Substitutions in a minibinder against Drosophila acylphosphatase

The target is acylphosphatase from Drosophila: MSSQIKKSKTTTKKLVKSSPKAQLPKAAAQNQIFSCQFEVFGHVQGVFFRKHTQKKAIELGITGWCMNTTQGTVQGMLEGSLDQMTDMKYWLQHKGSPRSVIEKAVFSENEPLPINNFKMFSIRR

The starting design is a 91-residue minibinder: MSALEIIKKYLTSEQAEEVMLEVIDELKNAGGYNSPEKVKKYKEADDANELFRDAVEEGDEKEAEEIASKHSWIFKKIEKKLEKFLKKLLQ

This is the structural model for those sequences.
């Protein structure tokens, strides 16, 4: 909870709930955007994996792209904050589309970006 | 009935996805990677399935029909499976 403690300490008379939330030095890290290349191995083509990847990226606020390779994998690029990246990488490693079977996902090092290079998450065909 | 009409009127998104993926499975079972031509057909089918579902989800029926027409060999197979599924559903 408690996002929010460095909020003003109001005691008012109006509803306050305490709170406890999360703290707080996270804000600086959450503002920094990173990029990361990825490749996912397994039964990940012919199972709508690219479409579900795009939906998840949009849900998390990740921009970038993904595509099927001739080697049977899905590869692409992610752009987002560390929190967004953590959630997206978890999904790519452990969830995927309903019929997919993920054997592994590999990721490059996160590289800081001053601003996003991509405005959306697209599927390259 | 067209794939678009069956999916819109009678099926959930999950049901449509499952039936459409049966065509992909059949291409794989027929040796779908054992020649350059079969690899190309498999890629066309996989891409067309996604583009069609995107168009249907966005409500762009003209685009969905254009995709089905452009890839008619795939969508004839899909339509046969959708019709078979629908007959079972209505029994």
């Amino acid at each position: 909870m408690s996002s929010q403690i460095k909020k003003s300490k109001t005691t008012t008379k109006k509803l306050v709930k305490s709170s406890p939330k999360a703290q707080l030095p996270k804000a600086a890290a959450q503002n920094q955007i990173f990029s990361c290349q990825f490749e996912v191995f397994g039964h990940v083509q012919g199972v709508f994996f690219r479409k579900h990847t795009q939906k998840k990226a949009i849900e998390l606020g990740i921009t970038g792209w993904c595509m099927n390779t001739t080697q049977g994998t899905v590869q692409g690029m992610l752009e987002g904050s560390l929190d967004q990246m953590t959630d997206m990488k978890y999904w790519l490693q452990h969830k995927g589309s309903p019929r997919s079977v993920i054997e592994k996902a590999v990721f490059s090092e996160n590289e800081p970006l001053p601003i996003n290079n991509f405005k959306m998450f697209s599927i390259r065909r | 009935m067209s794939a678009l009409e069956i999916i819109k009127k009678y099926l959930t998104s999950e049901q449509a996805e499952e039936v459409m993926l049966e065509v992909i499975d059949e291409l794989k079972n027929a040796g779908g990677y054992n020649s350059p031509e079969k690899v190309k057909k498999y890629k066309e089918a996989d891409d067309a399935n996604e583009l069609f579902r995107d168009a249907v989800e966005e409500g762009d029926e003209k685009e969905a029909e254009e995709i089905a027409s452009k890839h008619s060999w795939i969508f004839k197979k899909i339509e046969k499976k959708l019709e078979k599924f629908l007959k079972k559903l209505l029994q």

The modelled site on the target includes a loop from Gln45 to Phe48, a helical stretch from Phe49 to His52, the strand residues Asn68, Thr69 and Ile123, and the loop residues Thr70, Arg99 and Arg125. All structures and binding effects here are computed, not measured in a laboratory.

Round 1 combines E17Y in binder helix 2 with E57D in helix 3. According to the prediction, this variant binds worse than the start. One glutamate becomes aromatic and the other shortens, but neither design is placed reliably on the target, so contacts cannot explain the loss.

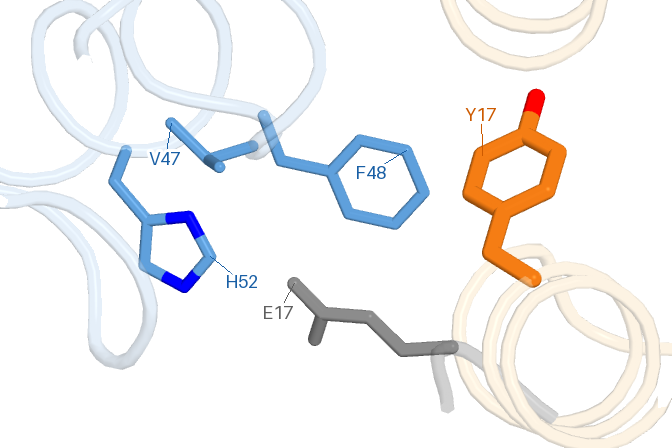
E17Y is shown with the old side chain gray, the new one orange, and target Val47, Phe48 and His52 blue. Each close-up shows one of several predicted models, with close polar atoms joined by dashes; the text follows the consensus of the predictions, so the two can differ.

Round 2 tries D46K in helix 3, and modelled binding drops. The substitution reverses a charge, though without a dependable pose its partners are unknown.

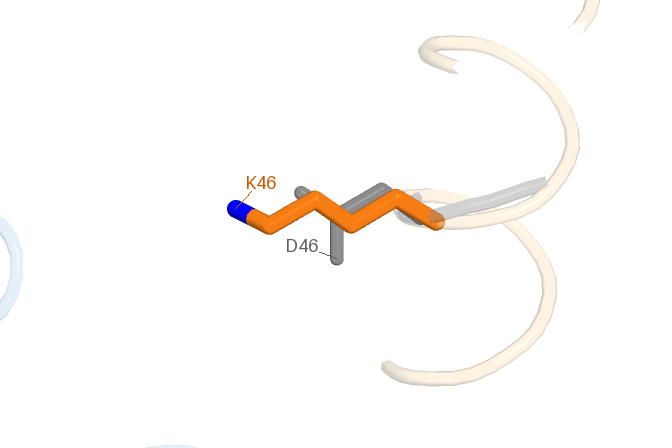
D46K is shown with the old binder laid onto the new pose and no target residue close enough to draw.

In round 3, predicted affinity following D46L turns out lower. Neither a hydrophobic nor a positive side chain improves on aspartate here, which suggests the acid is useful, although the docking remains uncertain.

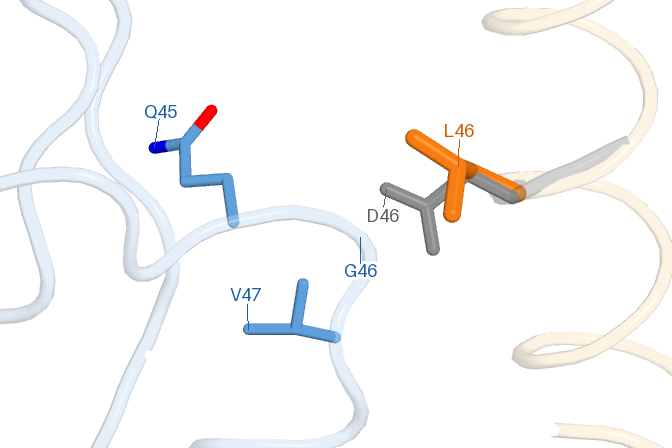
D46L appears near target Gln45, Gly46 and Val47, with the old binder laid onto the new pose.

Round 4 pairs D25G in helix 2 with E57S, and together they weaken the computed interaction. Glycine and serine both tend to destabilize helices, a possible cost, but there are no trustworthy contacts to consult.

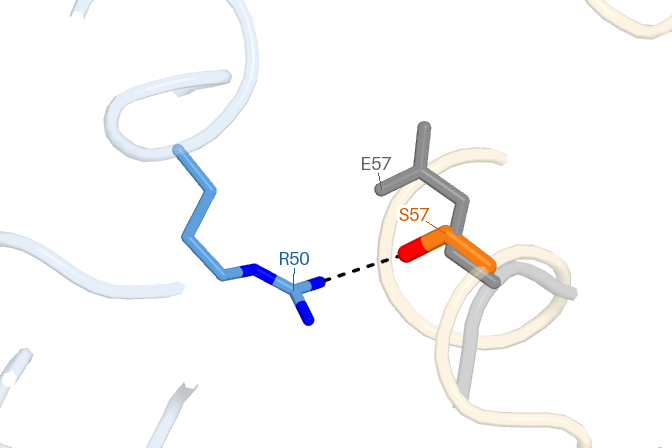
E57S appears near target Arg50, with the old binder laid onto the new pose.

With D25N in round 5, the binder is expected to hold the target more loosely. Asparagine keeps aspartate's size without its charge, and the unsettled pose leaves the result unexplained.

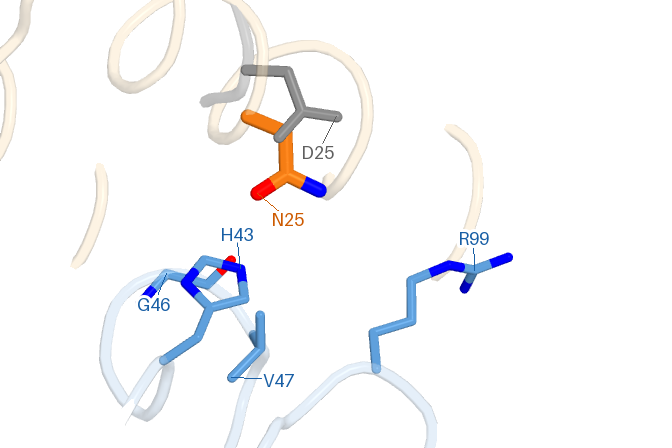
D25N is shown with target His43, Gly46, Val47 and Arg99.

The round 6 sequence, containing E50I and L51F in helix 3, is predicted to bind less tightly. This more hydrophobic variant also lacks a clear placement, and the start remains the best design so far.

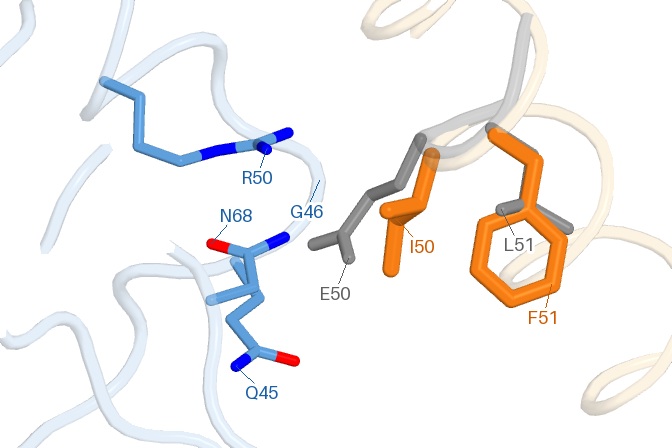
E50I and L51F appear near target Gln45, Gly46, Arg50 and Asn68, with the old binder laid onto the new pose.

Round 7 makes K43L in helix 3, and the prediction has it binding far better than the start. A well-defined complex emerges, with binder Leu43 resting against target Asn68 and Thr70. Leucine plausibly covers this patch without the cost of burying a charge or bringing lysine near a positive surface. K43L is carried forward.

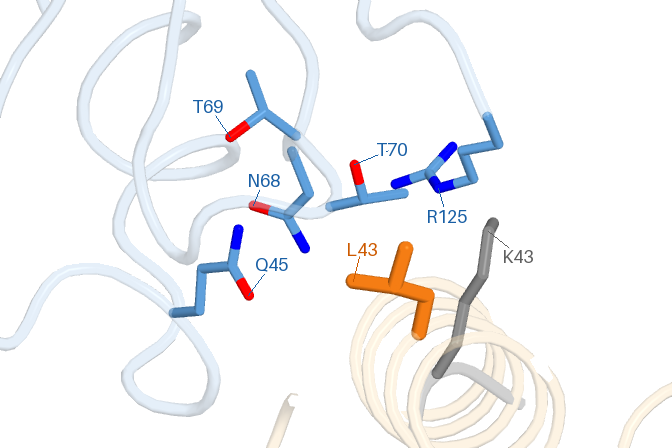
K43L is shown with target Gln45, Asn68, Thr69, Thr70 and Arg125.

Round 8 tries E50Q, and modelled binding falls sharply from the best design so far. Binder Glu50 lies against target Phe48, Arg50 and Lys51, forms salt bridges with Arg50 and Arg125, and hydrogen-bonds to the Lys51 backbone. Glutamine has nearly the same shape, yet the pose becomes uncertain, so the negative charge probably matters.

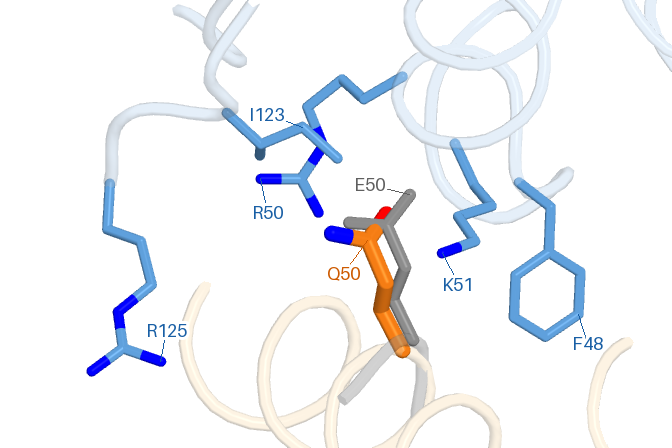
E50Q is shown with target Phe48, Arg50, Lys51, Ile123 and Arg125.

In round 9, computed affinity after D47K in helix 3 turns out far lower. Binder Asp47 also pairs with target Arg50 and Arg125. Lysine would turn that attraction into repulsion, a likely reason the variant has no reliable pose.

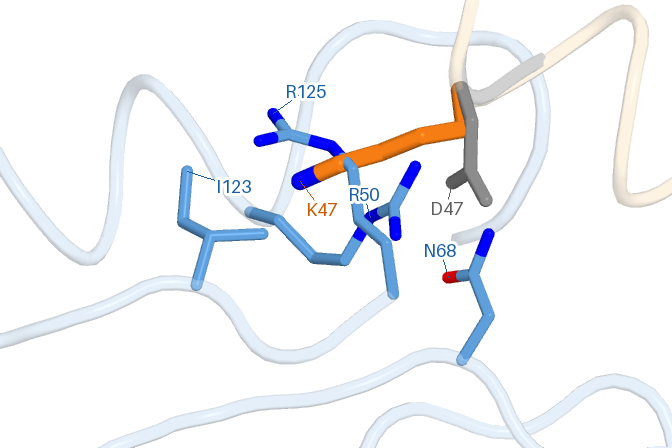
D47K appears near target Arg50, Asn68, Ile123 and Arg125, with the variant laid onto the earlier design's pose.

Round 10 brings L43F, which greatly weakens the predicted interaction. Binder Phe43 still touches target Asn68 and Thr70 and also reaches Thr69, but binder Val39 loses its contact with Thr70. The bulkier ring may push its neighbor away: touching more of the target need not mean fitting better.

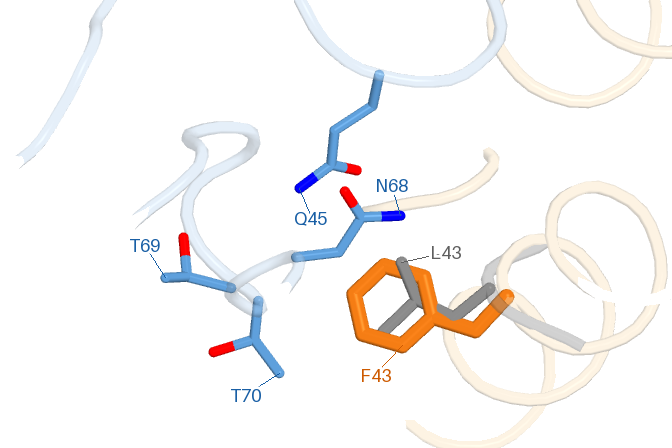
L43F is shown with target Gln45, Asn68, Thr69 and Thr70.

With E50Y and L51Y in round 11, the binder is expected to bind far more loosely, and its placement becomes unclear. Tyrosine cannot replace the salt bridges of binder Glu50, and it may fit poorly where binder Leu51 leans on target Arg125. The two effects cannot be separated.

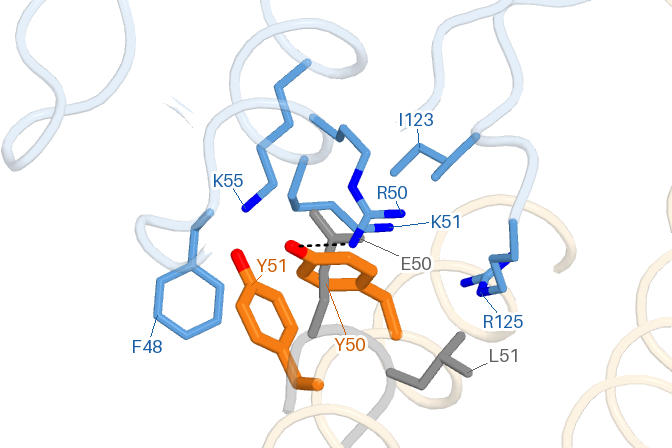
E50Y and L51Y are shown with target Phe48, Arg50, Lys51, Lys55, Ile123 and Arg125.

The round 12 sequence, containing Y33L in a binder loop and D46E, binds much less tightly in the model. Beforehand, binder Tyr33 hydrogen-bonds to target Gln45 and touches Gly72, while binder Asp46 pairs with target Arg50 and hydrogen-bonds to Asn68 and the Gly46 backbone. Afterward, no pose is dependable. Leucine lacks tyrosine's hydroxyl and glutamate may overreach, so either could be responsible.

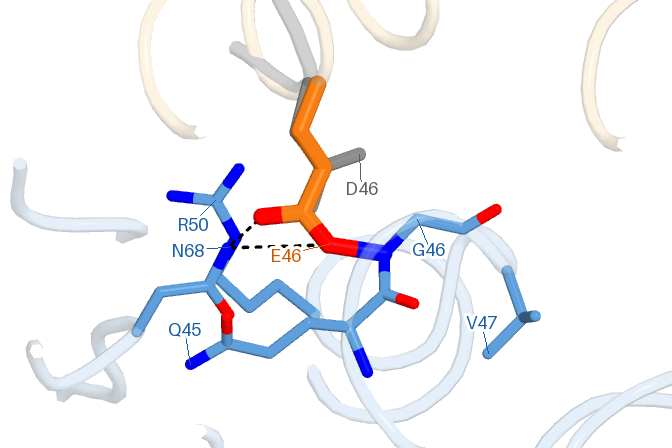
D46E is shown with target Gln45, Gly46, Val47, Arg50 and Asn68.

Round 13 combines E17M and L43I, and according to the prediction the variant binds far worse, with no settled pose. Binder Glu17 touches target Phe48 and forms a salt bridge with Arg99, which methionine cannot make. Isoleucine branches closer to the backbone than leucine and may also sit poorly against target Asn68 and Thr70.

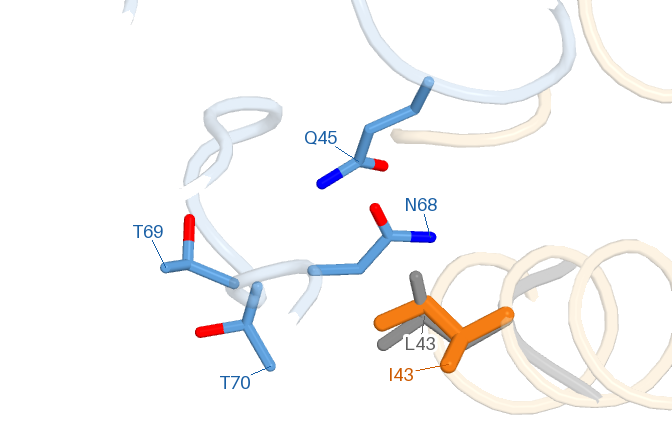
L43I is shown with target Gln45, Asn68, Thr69 and Thr70.

Round 14 tries L51G, and computed binding drops steeply. Glycine only grazes target Arg125, where leucine rested against it. Binder Asp47 loses its salt bridge to that arginine, and binder Tyr33 its packing against target Gln45. New salt bridges, from binder Asp54 to target Arg125 and binder Glu57 to target Lys51, do not compensate. Leucine may both position the arginine and steady helix 3.

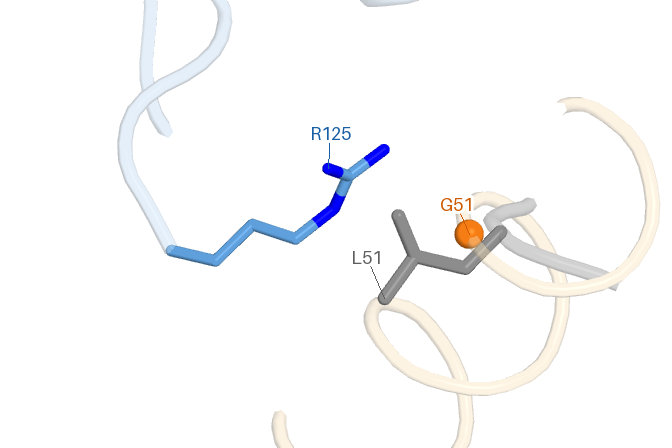
L51G is shown with target Arg125.

In round 15, predicted affinity following L43S and E50D turns out much lower, and the docking is uncertain. Serine offers little surface to target Asn68 and Thr70, while aspartate may fall short of the arginines that binder Glu50 reaches. Neither change is isolated, and the K43L variant remains the best design so far.

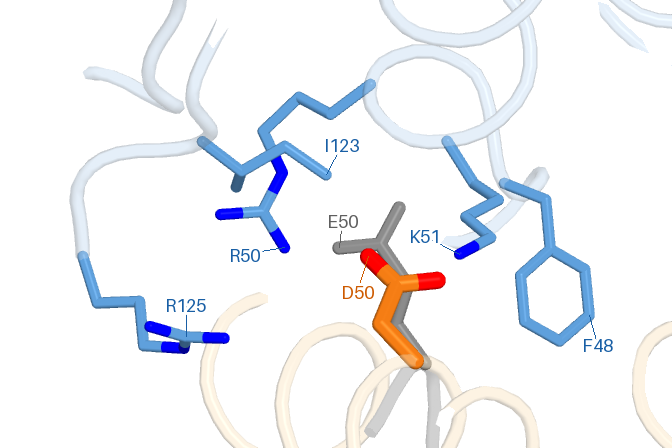
E50D is shown with target Phe48, Arg50, Lys51, Ile123 and Arg125.

Round 16 brings D25L, which strengthens the modelled interaction. Binder Asp25 only brushes target His43, and Leu25 has no consistent partner, so contacts do not explain the gain. One possibility is that leucine favors a helix, unlike the glycine and asparagine tried here on the starting design. D25L is kept alongside K43L.

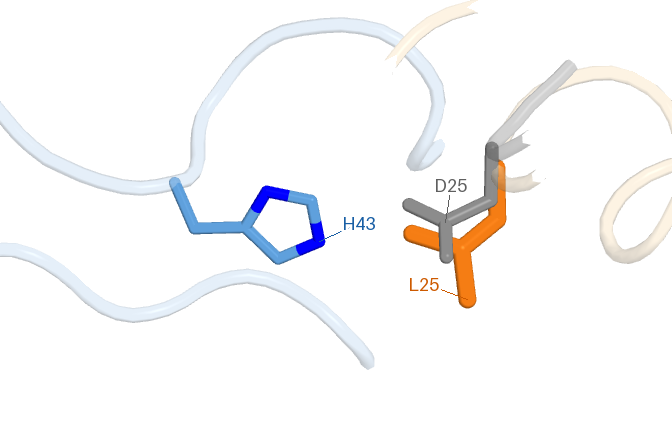
D25L is shown with target His43.

With L21S in helix 2 and R53M in helix 3 in round 17, the binder is expected to bind far more tightly than the best design so far. Binder Leu21 lies against target Phe48 and Arg99, whereas Ser21 touches Val47 and Arg99 and hydrogen-bonds to the Gly46 backbone. Binder Met53 keeps arginine's contact with target Phe48 without its positive charge. Binder Glu17 gains a hydrogen bond to target His52, and binder Glu18 gains packing and a salt bridge with target Arg99. Meanwhile, binder Lys28 leaves target His43, and binder Tyr33 loses its packing against target Gln45 but keeps the hydrogen bond. A closer fit, less repulsion or both could explain the gain, and both substitutions are kept.

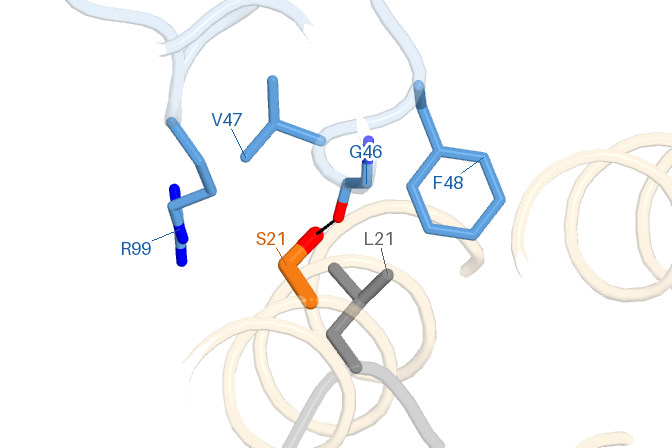
L21S is shown with target Gly46, Val47, Phe48 and Arg99.

The best design overall carries L21S, D25L, K43L and R53M and is predicted to bind far better than the start: MSALEIIKKYLTSEQAEEVMSEVILELKNAGGYNSPEKVKKYLEADDANELFMDAVEEGDEKEAEEIASKHSWIFKKIEKKLEKFLKKLLQ

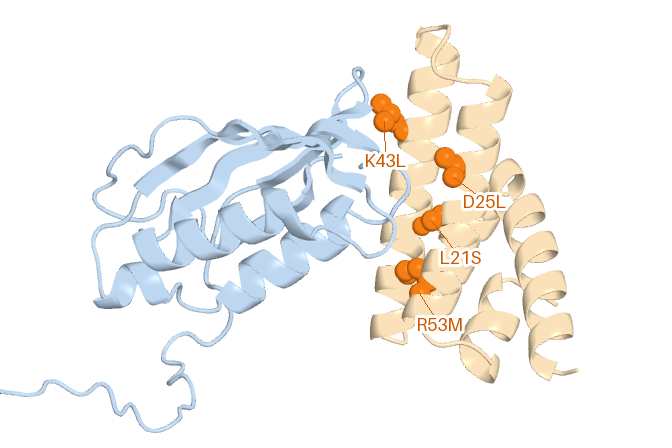
The final complex shows the target in pale blue and the binder in pale orange, with side chains that differ from the start as orange spheres.

The predictions favor an acidic face on binder helix 3 opposite the target's positive patch. Binder Asp46, Asp47 and Glu50 engage target Arg50, with the latter two also reaching Arg125, while binder Asp54 and Glu57 pair with target Lys51. Alongside these acids, leucine is favored at binder position 43, against target Asn68 and Thr70, and at position 51, against target Arg125.

Binder Glu17, Met20, Asn49, Glu50 and Met53 surround target Phe48. A small hydrogen-bonding residue at binder position 21 and an uncharged one at 53 are favored as a pair, and leucine at 25 helps without steady target contact. The predictions argue against lysine at binder positions 43, 46 or 47, neutralizing Glu50, enlarging Leu43 to phenylalanine, and stripping away the side chain of Leu51.